# An antibody Fv against human FDXACB1, substitution by substitution

The starting design was an antibody Fv modelled against human ferredoxin-fold anticodon-binding domain-containing protein 1 (FDXACB1). It sat across a target loop, the adjoining helix and nearby strands.

Target sequence: LYPPCYVHDVSFWIDQKKGFDELEFHTVARAVSQDTIISIQFLSRFQHPKTQQVSLCYRLTYQTCDKALTQQQVASMQSQFRKEIQQHLYVIPR

Starting design: VH: QVQLVQSGAEVKKPGATVKISCKVSGYTFTDYYMHWVQQAPGKGLEWMGRVDPEDGETKYDPKFQGRVTITADTSTDTAYMELSSLRSEDTAVYYCARDYYGDISYWRYFDYWGQGTLVTVSS VL: DIVMTQSPDSLAVSLGERATINCKSSQSVLFSSDNKNYLAWYQQKPGQPPKLLIYWASTRESGVPDRFSGSGSGTDFTLTISSLQAEDVAVYYCQQYYSTPTFGQGTKLEQL

Predicted complex (target, then binder):
Amino acid sequence: LYPPCYVHDVSFWIDQKKGFDELEFHTVARAVSQDTIISIQFLSRFQHPKTQQVSLCYRLTYQTCDKALTQQQVASMQSQFRKEIQQHLYVIPR
Amino acid sequence: QVQLVQSGAEVKKPGATVKISCKVSGYTFTDYYMHWVQQAPGKGLEWMGRVDPEDGETKYDPKFQGRVTITADTSTDTAYMELSSLRSEDTAVYYCARDYYGDISYWRYFDYWGQGTLVTVSS
Amino acid sequence: DIVMTQSPDSLAVSLGERATINCKSSQSVLFSSDNKNYLAWYQQKPGQPPKLLIYWASTRESGVPDRFSGSGSGTDFTLTISSLQAEDVAVYYCQQYYSTPTFGQGTKLEQL
């Protein structure tokens, strides 16, 4: 039996003076998902041509090897993760 | 020219508090974080914490959390580091150091350093 | 914390010869969103503060002589002095800034 794998992207504006702590981003992902996020892949950087704001986009892969995940459980984790990074990392989710 | 000028050497007894100043010139003080680094005799460099002079936000290494207070006074362009409950192992040279501006990362390297302040803690 | 380990702890090199100092991090210091290694090298002479030599692993700071070069990626980094001068006698530190800054223990470079 193969547990389902779910992929969700997260993008967010960073505070360019405060900066973005990529290691802490991974730490928050691990904590919120209790290690259900097995992969975090950087996808892109975008700089808004008018405001000069920078956003980053990462791909998160959710999977377990020992219990089934549902779409609803993953959506809940993704929603919580978006909230947690805003609280901990000087970012504004998009 | 960027300059970071620290206050002079201090001799303290165990349990006392020391407050070291770092006065900057040659750049806009509020545009850069100010860091503090400890160098004990025979040991390397250890990061203590930083302050954002613009809003006063700080971050401290857990090793020093609870004993260190880092502040910035924008009216005098001076950062301060206060270390309390001094122990003999706090005998060290203390440096202020400016980080590099213009990166997207939270953490940065240090492009300018103060001359260092020797603090001696002896009974 | 990311632990930075330098080798050797000290070395002696004749004037005009090559000096090589290694630095290893306990985990990668490569920042994925800009593909840069967040590693710096500093030189410290007695009674002086550290002086920045190299940042982003291989970029020389302005005013640093060409004989200094940095290389490496991920977890393994090297500072090379291609032809040692007398004024290069110092202690050298690597520092990561991928996370909370940590420094290597230092390498004392002496003249043979």

Every structure and binding outcome here was computed, not measured. Residues are numbered sequentially along each chain, not by an antibody convention.

Heavy-chain D52, E54, D55 and E57 in CDR-H2 formed salt bridges with target K17 and K18. In CDR-H3, heavy-chain I104 and Y106 made backbone hydrogen bonds with target F20. Light-chain F31, S32 and Y98 surrounded target E22 on the helix, while light-chain S33 rested against target F42 on a strand.

## 1. Light-chain F31Y/P101Y

With F31Y/P101Y, the predicted association with the target seemed to hold. In CDR-L1, light-chain Y31 lay against target E22 as phenylalanine had, its added hydroxyl finding no steady partner. Light-chain position 101 in CDR-L3 made no lasting target contact in either form. Hydrogen bonds were both gained and lost elsewhere, and the starting design remained the running best.

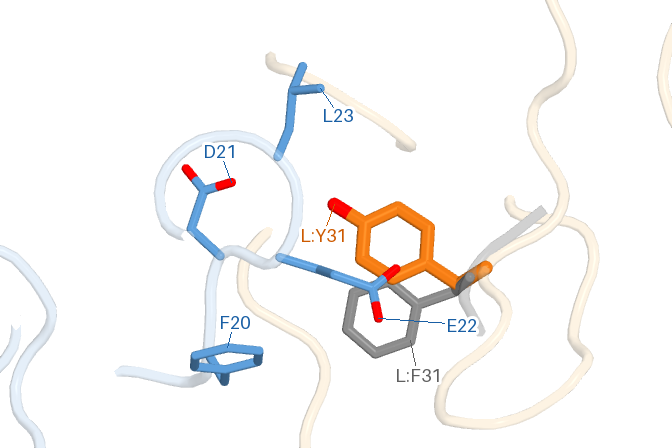
Light-chain F31Y, with the old side chain in gray, the new one in orange and target F20, D21, E22 and L23 in blue. Only one of the repeated predictions is pictured each time, with dashes for its possible hydrogen bonds; the text follows the consensus of the predictions, so the two can differ.

## 2. Light-chain F31Y/T59E

The F31Y/T59E design was predicted to be affinity-reducing. Light-chain Y31 again lay against target E22, but light-chain Y98 lost its hydrogen bond to that glutamate. Design 1 had tolerated the same loss, and light-chain position 59 in CDR-L2 engaged the target neither before nor after, so the contacts left the decline unexplained. The pair was discarded.

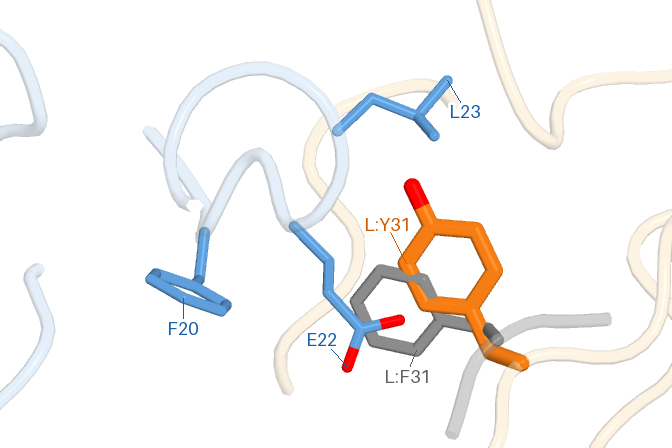
Light-chain F31Y beside target F20, E22 and L23.

## 3. Heavy-chain S105Q/W107K

With S105Q/W107K introduced into CDR-H3, the computed affinity fell. Heavy-chain Q105, like the serine, only grazed the target. Heavy-chain W107 had hydrogen-bonded to target D21, whereas lysine found no stable partner despite its complementary charge. Between them, heavy-chain Y106 lost its packing against target G19 and F20 and its backbone bond to F20. A disturbed loop fit may have outweighed new contacts elsewhere, and neither substitution was kept.

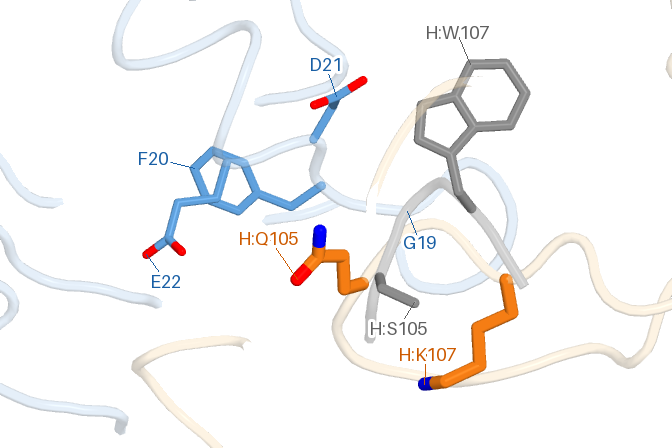
Heavy-chain S105Q/W107K beside target G19, F20, D21 and E22.

## 4. Light-chain F31Y/Y98W

With F31Y/Y98W, the binder's modelled hold on the target was essentially unchanged. Light-chain Y31 preserved the packing against target E22. In CDR-L3, light-chain W98 still met target L23 but lacked the tyrosine's hydrogen bond to E22, suggesting that an aromatic ring could suffice there. The starting design stayed in place.

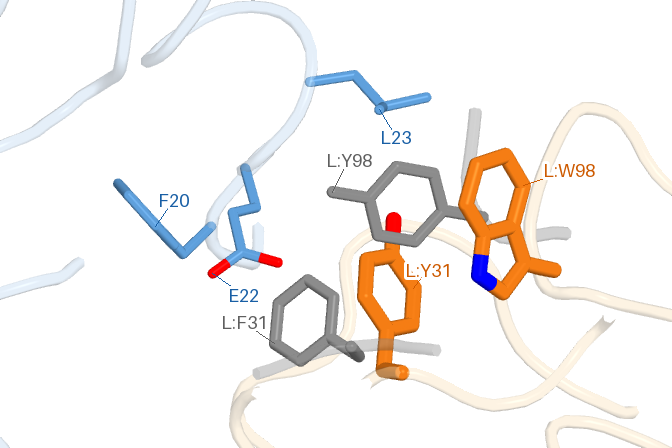
Light-chain F31Y/Y98W near target F20, E22 and L23.

## 5. Light-chain F31Y/N35E

Predicted binding, given F31Y/N35E, stayed level. Light-chain Y31 now hydrogen-bonded to the target backbone at F20 and E22 while keeping its packing, but the extra bonds brought no evident benefit. Light-chain position 35, also in CDR-L1, had no persistent target contact as asparagine or glutamate. The pair was not carried forward.

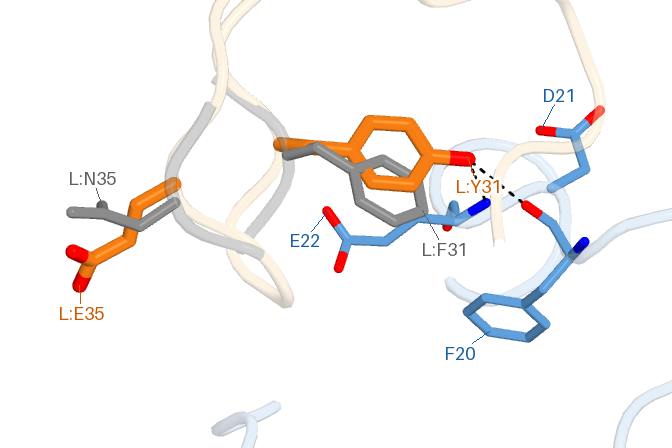
Light-chain F31Y/N35E with target F20, D21 and E22.

## 6. Light-chain F31Y/S33F

With F31Y/S33F, the predicted association seemed to improve. Light-chain S33 had touched target F42, whereas the larger phenylalanine reached both F42 and E22. Light-chain Y31 stayed against target E22, and heavy-chain I104 gained contact with target L56, although heavy-chain Y106 and W107 lost hydrogen bonds.

Since F31Y had brought no gain in earlier pairs, covering the hydrophobic strand surface with phenylalanine was the likelier cause, though S33F was not tested alone. Both substitutions entered the running best.

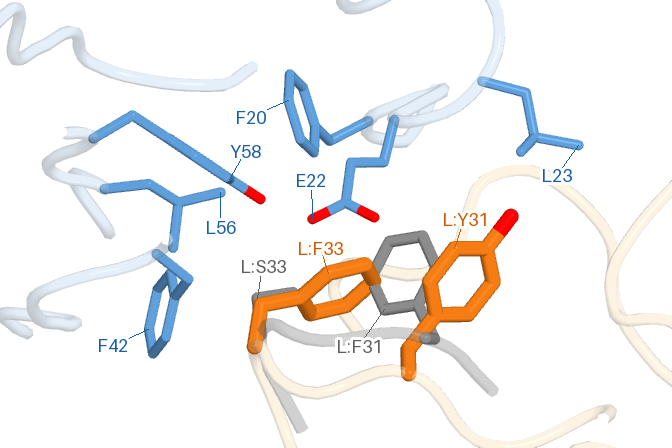
Light-chain F31Y/S33F with target F20, E22, L23, F42, L56 and Y58.

## 7. Light-chain S32G/F33S

Prediction classed S32G/F33S as affinity-reducing. Light-chain S32 had brushed target E22 and F42, and glycine made no steady contact at all. Light-chain S33 still touched target F42 but traded the ring's packing against E22 for a hydrogen bond. Less nonpolar coverage or a more flexible loop could have been responsible. Design 6 remained the running best.

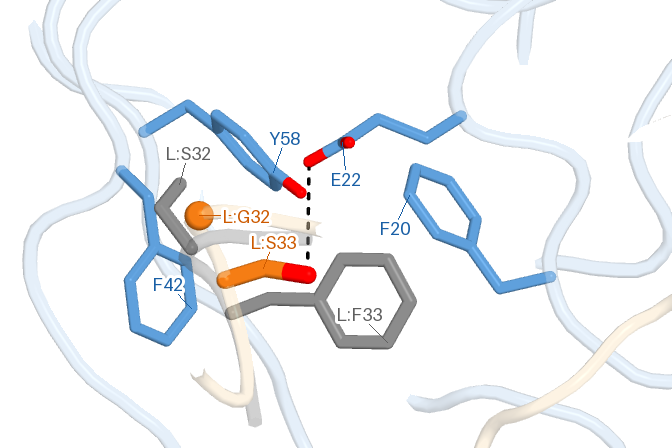
Light-chain S32G/F33S near target F20, E22, F42 and Y58.

## 8. Light-chain F33S/S99Y

With F33S/S99Y introduced, the expected affinity fell. In CDR-L3, light-chain Y99 settled against target L23, which serine had only skimmed. Light-chain S33 again kept contact with target F42 and replaced packing against E22 with a hydrogen bond. The added helix contact apparently did not compensate for the missing phenylalanine, and the pair was set aside.

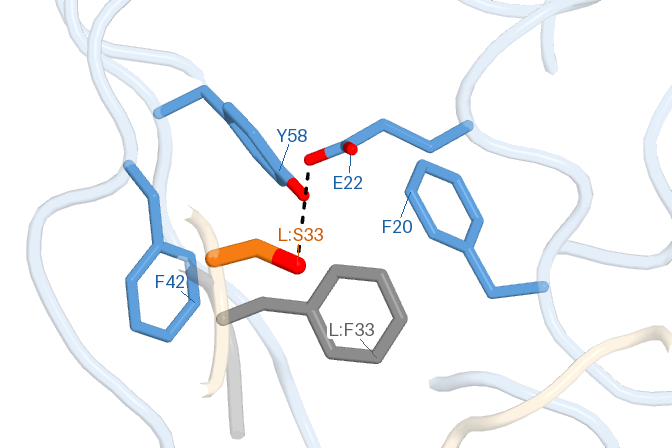
Light-chain F33S beside target F20, E22, F42 and Y58.

## 9. Light-chain Y31W/F33P/W56Y

With Y31W/F33P/W56Y, the modelled hold loosened slightly. Light-chain W31 kept the packing against target E22, added a hydrogen bond to it and reached target F20. Light-chain P33 retained contact with target F42 but not E22, and light-chain position 56 in CDR-L2 had no stable contact either way. The small net loss could not be assigned to one substitution, and design 6 stood.

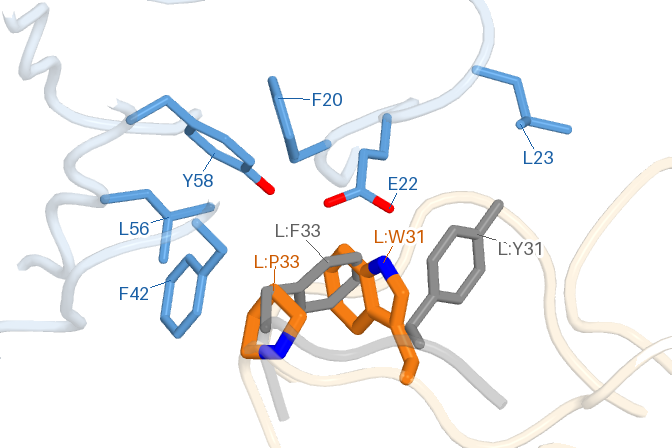
Light-chain Y31W/F33P with target F20, E22, L23, F42, L56 and Y58.

## 10. Light-chain Y31W/F33S

Predicted binding, given Y31W/F33S, dropped sharply. Light-chain W31 again added a hydrogen bond to its packing against target E22, while light-chain S33 kept only the contact with target F42. Comparison with design 9 suggested that proline suited this site better than serine, although those designs also differed at light-chain position 56. The contacts did not explain the size of the drop, and the pair was rejected.

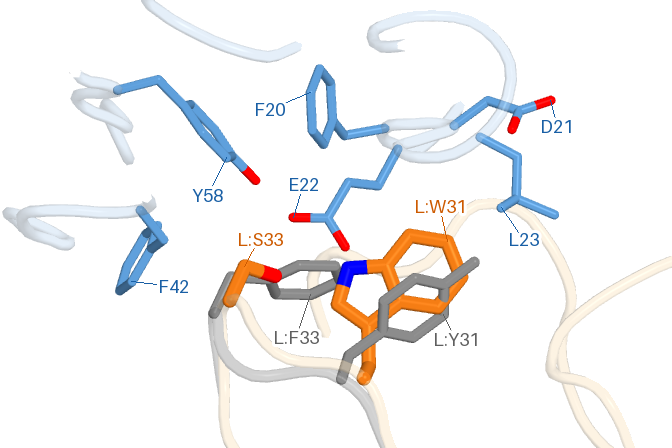
Light-chain Y31W/F33S with target F20, D21, E22, L23, F42 and Y58.

## 11. Light-chain L30F/F33S

With L30F/F33S, the computed association seemed to deteriorate. Light-chain position 30 made no lasting target contact with either side chain. Light-chain S33 touched target F42 but not E22, and heavy-chain I104 lost target L56. Every return to serine at light-chain position 33 had now fared worse, pointing to that small polar residue as a shared liability. Design 6 was retained.

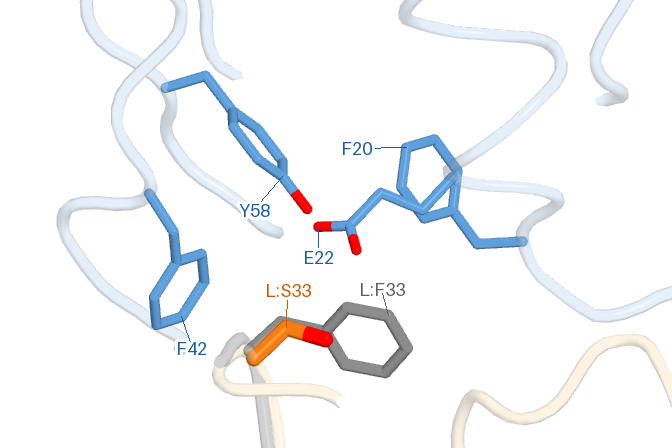
Light-chain F33S near target F20, E22, F42 and Y58.

## 12. Heavy-chain R50W with light-chain F33P

Heavy-chain R50W with light-chain F33P was predicted to be strongly affinity-enhancing. Light-chain P33 gave up target E22 and lay against target F42 and L56. Heavy-chain I104 exchanged target L56 for R45, and heavy-chain Y106 recovered its backbone bond to target F20 and its packing against target Y90.

Proline is compact and restricts the backbone, so it may have seated CDR-L1 better on the hydrophobic strands. Heavy-chain position 50 had no steady target contact before or after, but an indirect effect remained possible. Proline had also accompanied a slight loss in design 9, so its context probably mattered. This design became the running best.

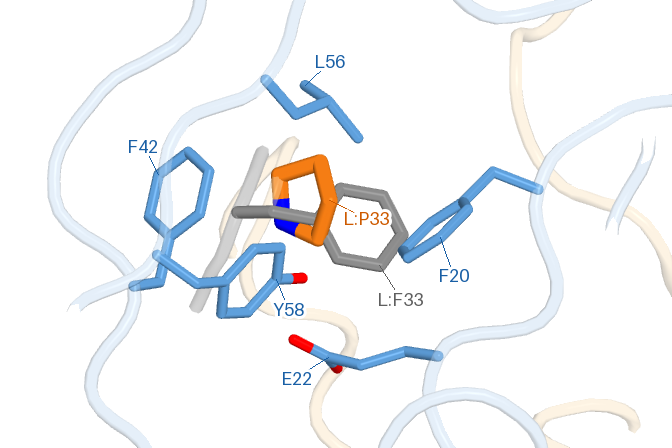
Light-chain F33P beside target F20, E22, F42, L56 and Y58.

## 13. Heavy-chain W50R with light-chain S32H/W56Y/T100H

With heavy-chain W50R and light-chain S32H/W56Y/T100H introduced, the predicted affinity rose. Light-chain H32 preserved serine's hydrogen bonds to target E22 and its contact with F42, and added packing against E22. Neighboring light-chain P33 also reached target F20. The other substituted positions had no persistent target contacts in either form.

Histidine, offering both polar atoms and a flat ring, was the most plausible contributor, though it was not isolated. The heavy-chain tryptophan was evidently dispensable in this combination. All four substitutions passed into the running best.

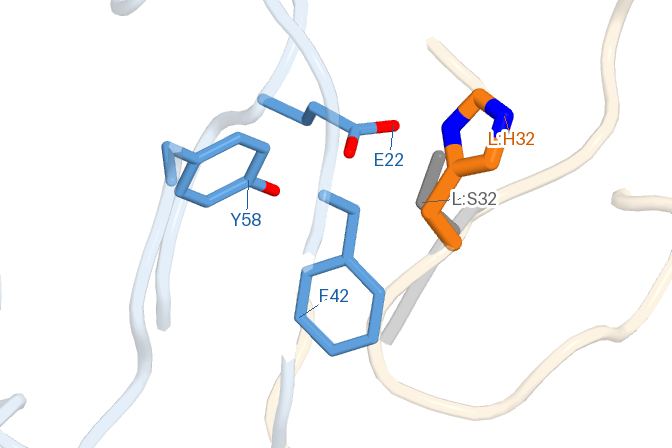
Light-chain S32H with target E22, F42 and Y58.

## 14. Light-chain S99F

With S99F, the modelled hold was about the same. Light-chain F99 rested against target D21 and L23, where serine had scarcely reached L23, but light-chain P33 lost its contact with target F20. As in design 8, a ring here added contact without improving the design, and it was not adopted.

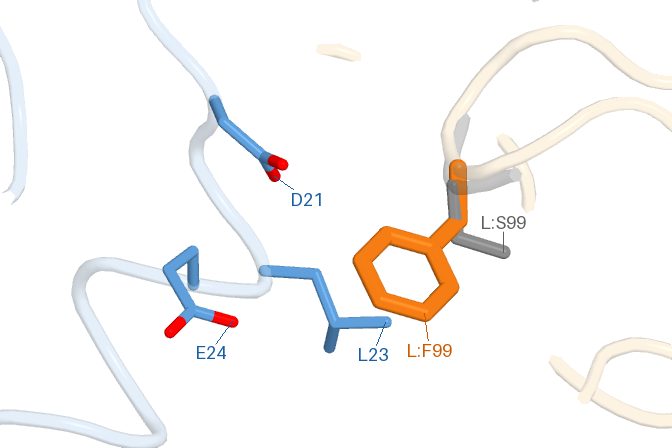
Light-chain S99F beside target D21, L23 and E24.

## 15. Light-chain H32S/P33I/H100T

Computed binding, given H32S/P33I/H100T, dropped steeply. Light-chain S32 kept a hydrogen bond to target E22 but lost the backbone bond and histidine's packing against target E22 and F42. Light-chain I33 met target F20, F42 and L56 and even added Y58, yet lacked proline's backbone hydrogen bond to target R45. Light-chain position 100 still made no steady contact.

Light-chain Y31 and Y98 and heavy-chain I104 also lost packing. Loop shape therefore seemed to matter more than hydrophobic reach, although the substitutions' effects could not be separated. None was kept.

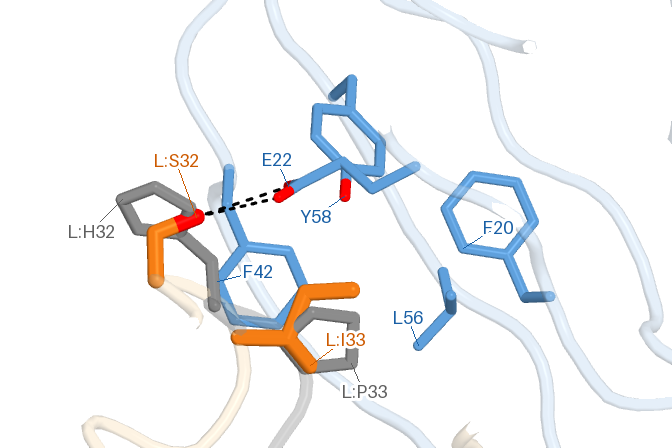
Light-chain H32S/P33I near target F20, E22, F42, L56 and Y58.

## The final design and what the predictions favor

Design 13 was the best overall, with far better predicted binding than the start. It carried light-chain F31Y/S32H/S33P/W56Y/T100H and the original heavy chain.

Final design: VH: QVQLVQSGAEVKKPGATVKISCKVSGYTFTDYYMHWVQQAPGKGLEWMGRVDPEDGETKYDPKFQGRVTITADTSTDTAYMELSSLRSEDTAVYYCARDYYGDISYWRYFDYWGQGTLVTVSS VL: DIVMTQSPDSLAVSLGERATINCKSSQSVLYHPDNKNYLAWYQQKPGQPPKLLIYYASTRESGVPDRFSGSGSGTDFTLTISSLQAEDVAVYYCQQYYSHPTFGQGTKLEQL

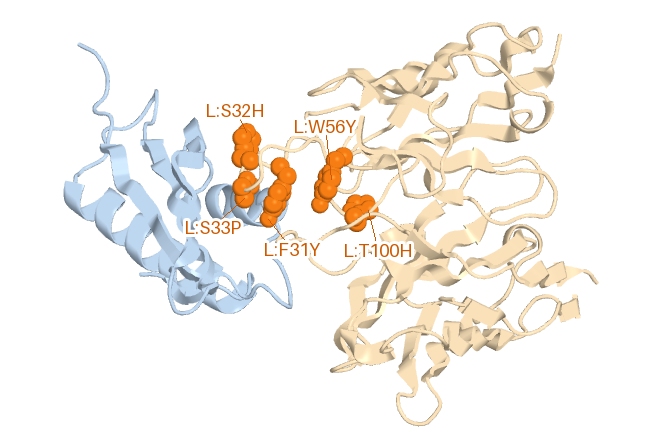
The final complex, with the target in pale blue, the binder in pale orange and side chains that differ from the start as orange spheres.

The predictions favor a binder that grips the target loop while covering the neighboring helix and strands. Acidic heavy-chain residues 52, 54, 55 and 57 paired with target K17 and K18, while heavy-chain I104 and Y106 supplied nonpolar packing and backbone bonds to target F20. These positions were never varied, so their importance was inferred from contacts alone.

In CDR-L1, the favored combination was light-chain H32, able to both hydrogen-bond and pack against target E22, beside a compact, rigid P33 on target F20, F42 and L56. Aromatic residues completed the site, with phenylalanine or tyrosine accepted at light-chain position 31 and tyrosine or tryptophan at 98.

The predictions argue against serine at light-chain position 33. More tentatively, because they came with other substitutions, they disfavor light-chain W31, G32 and I33 and heavy-chain S105Q/W107K. Extra aromatic bulk at light-chain position 99 offered no predicted advantage.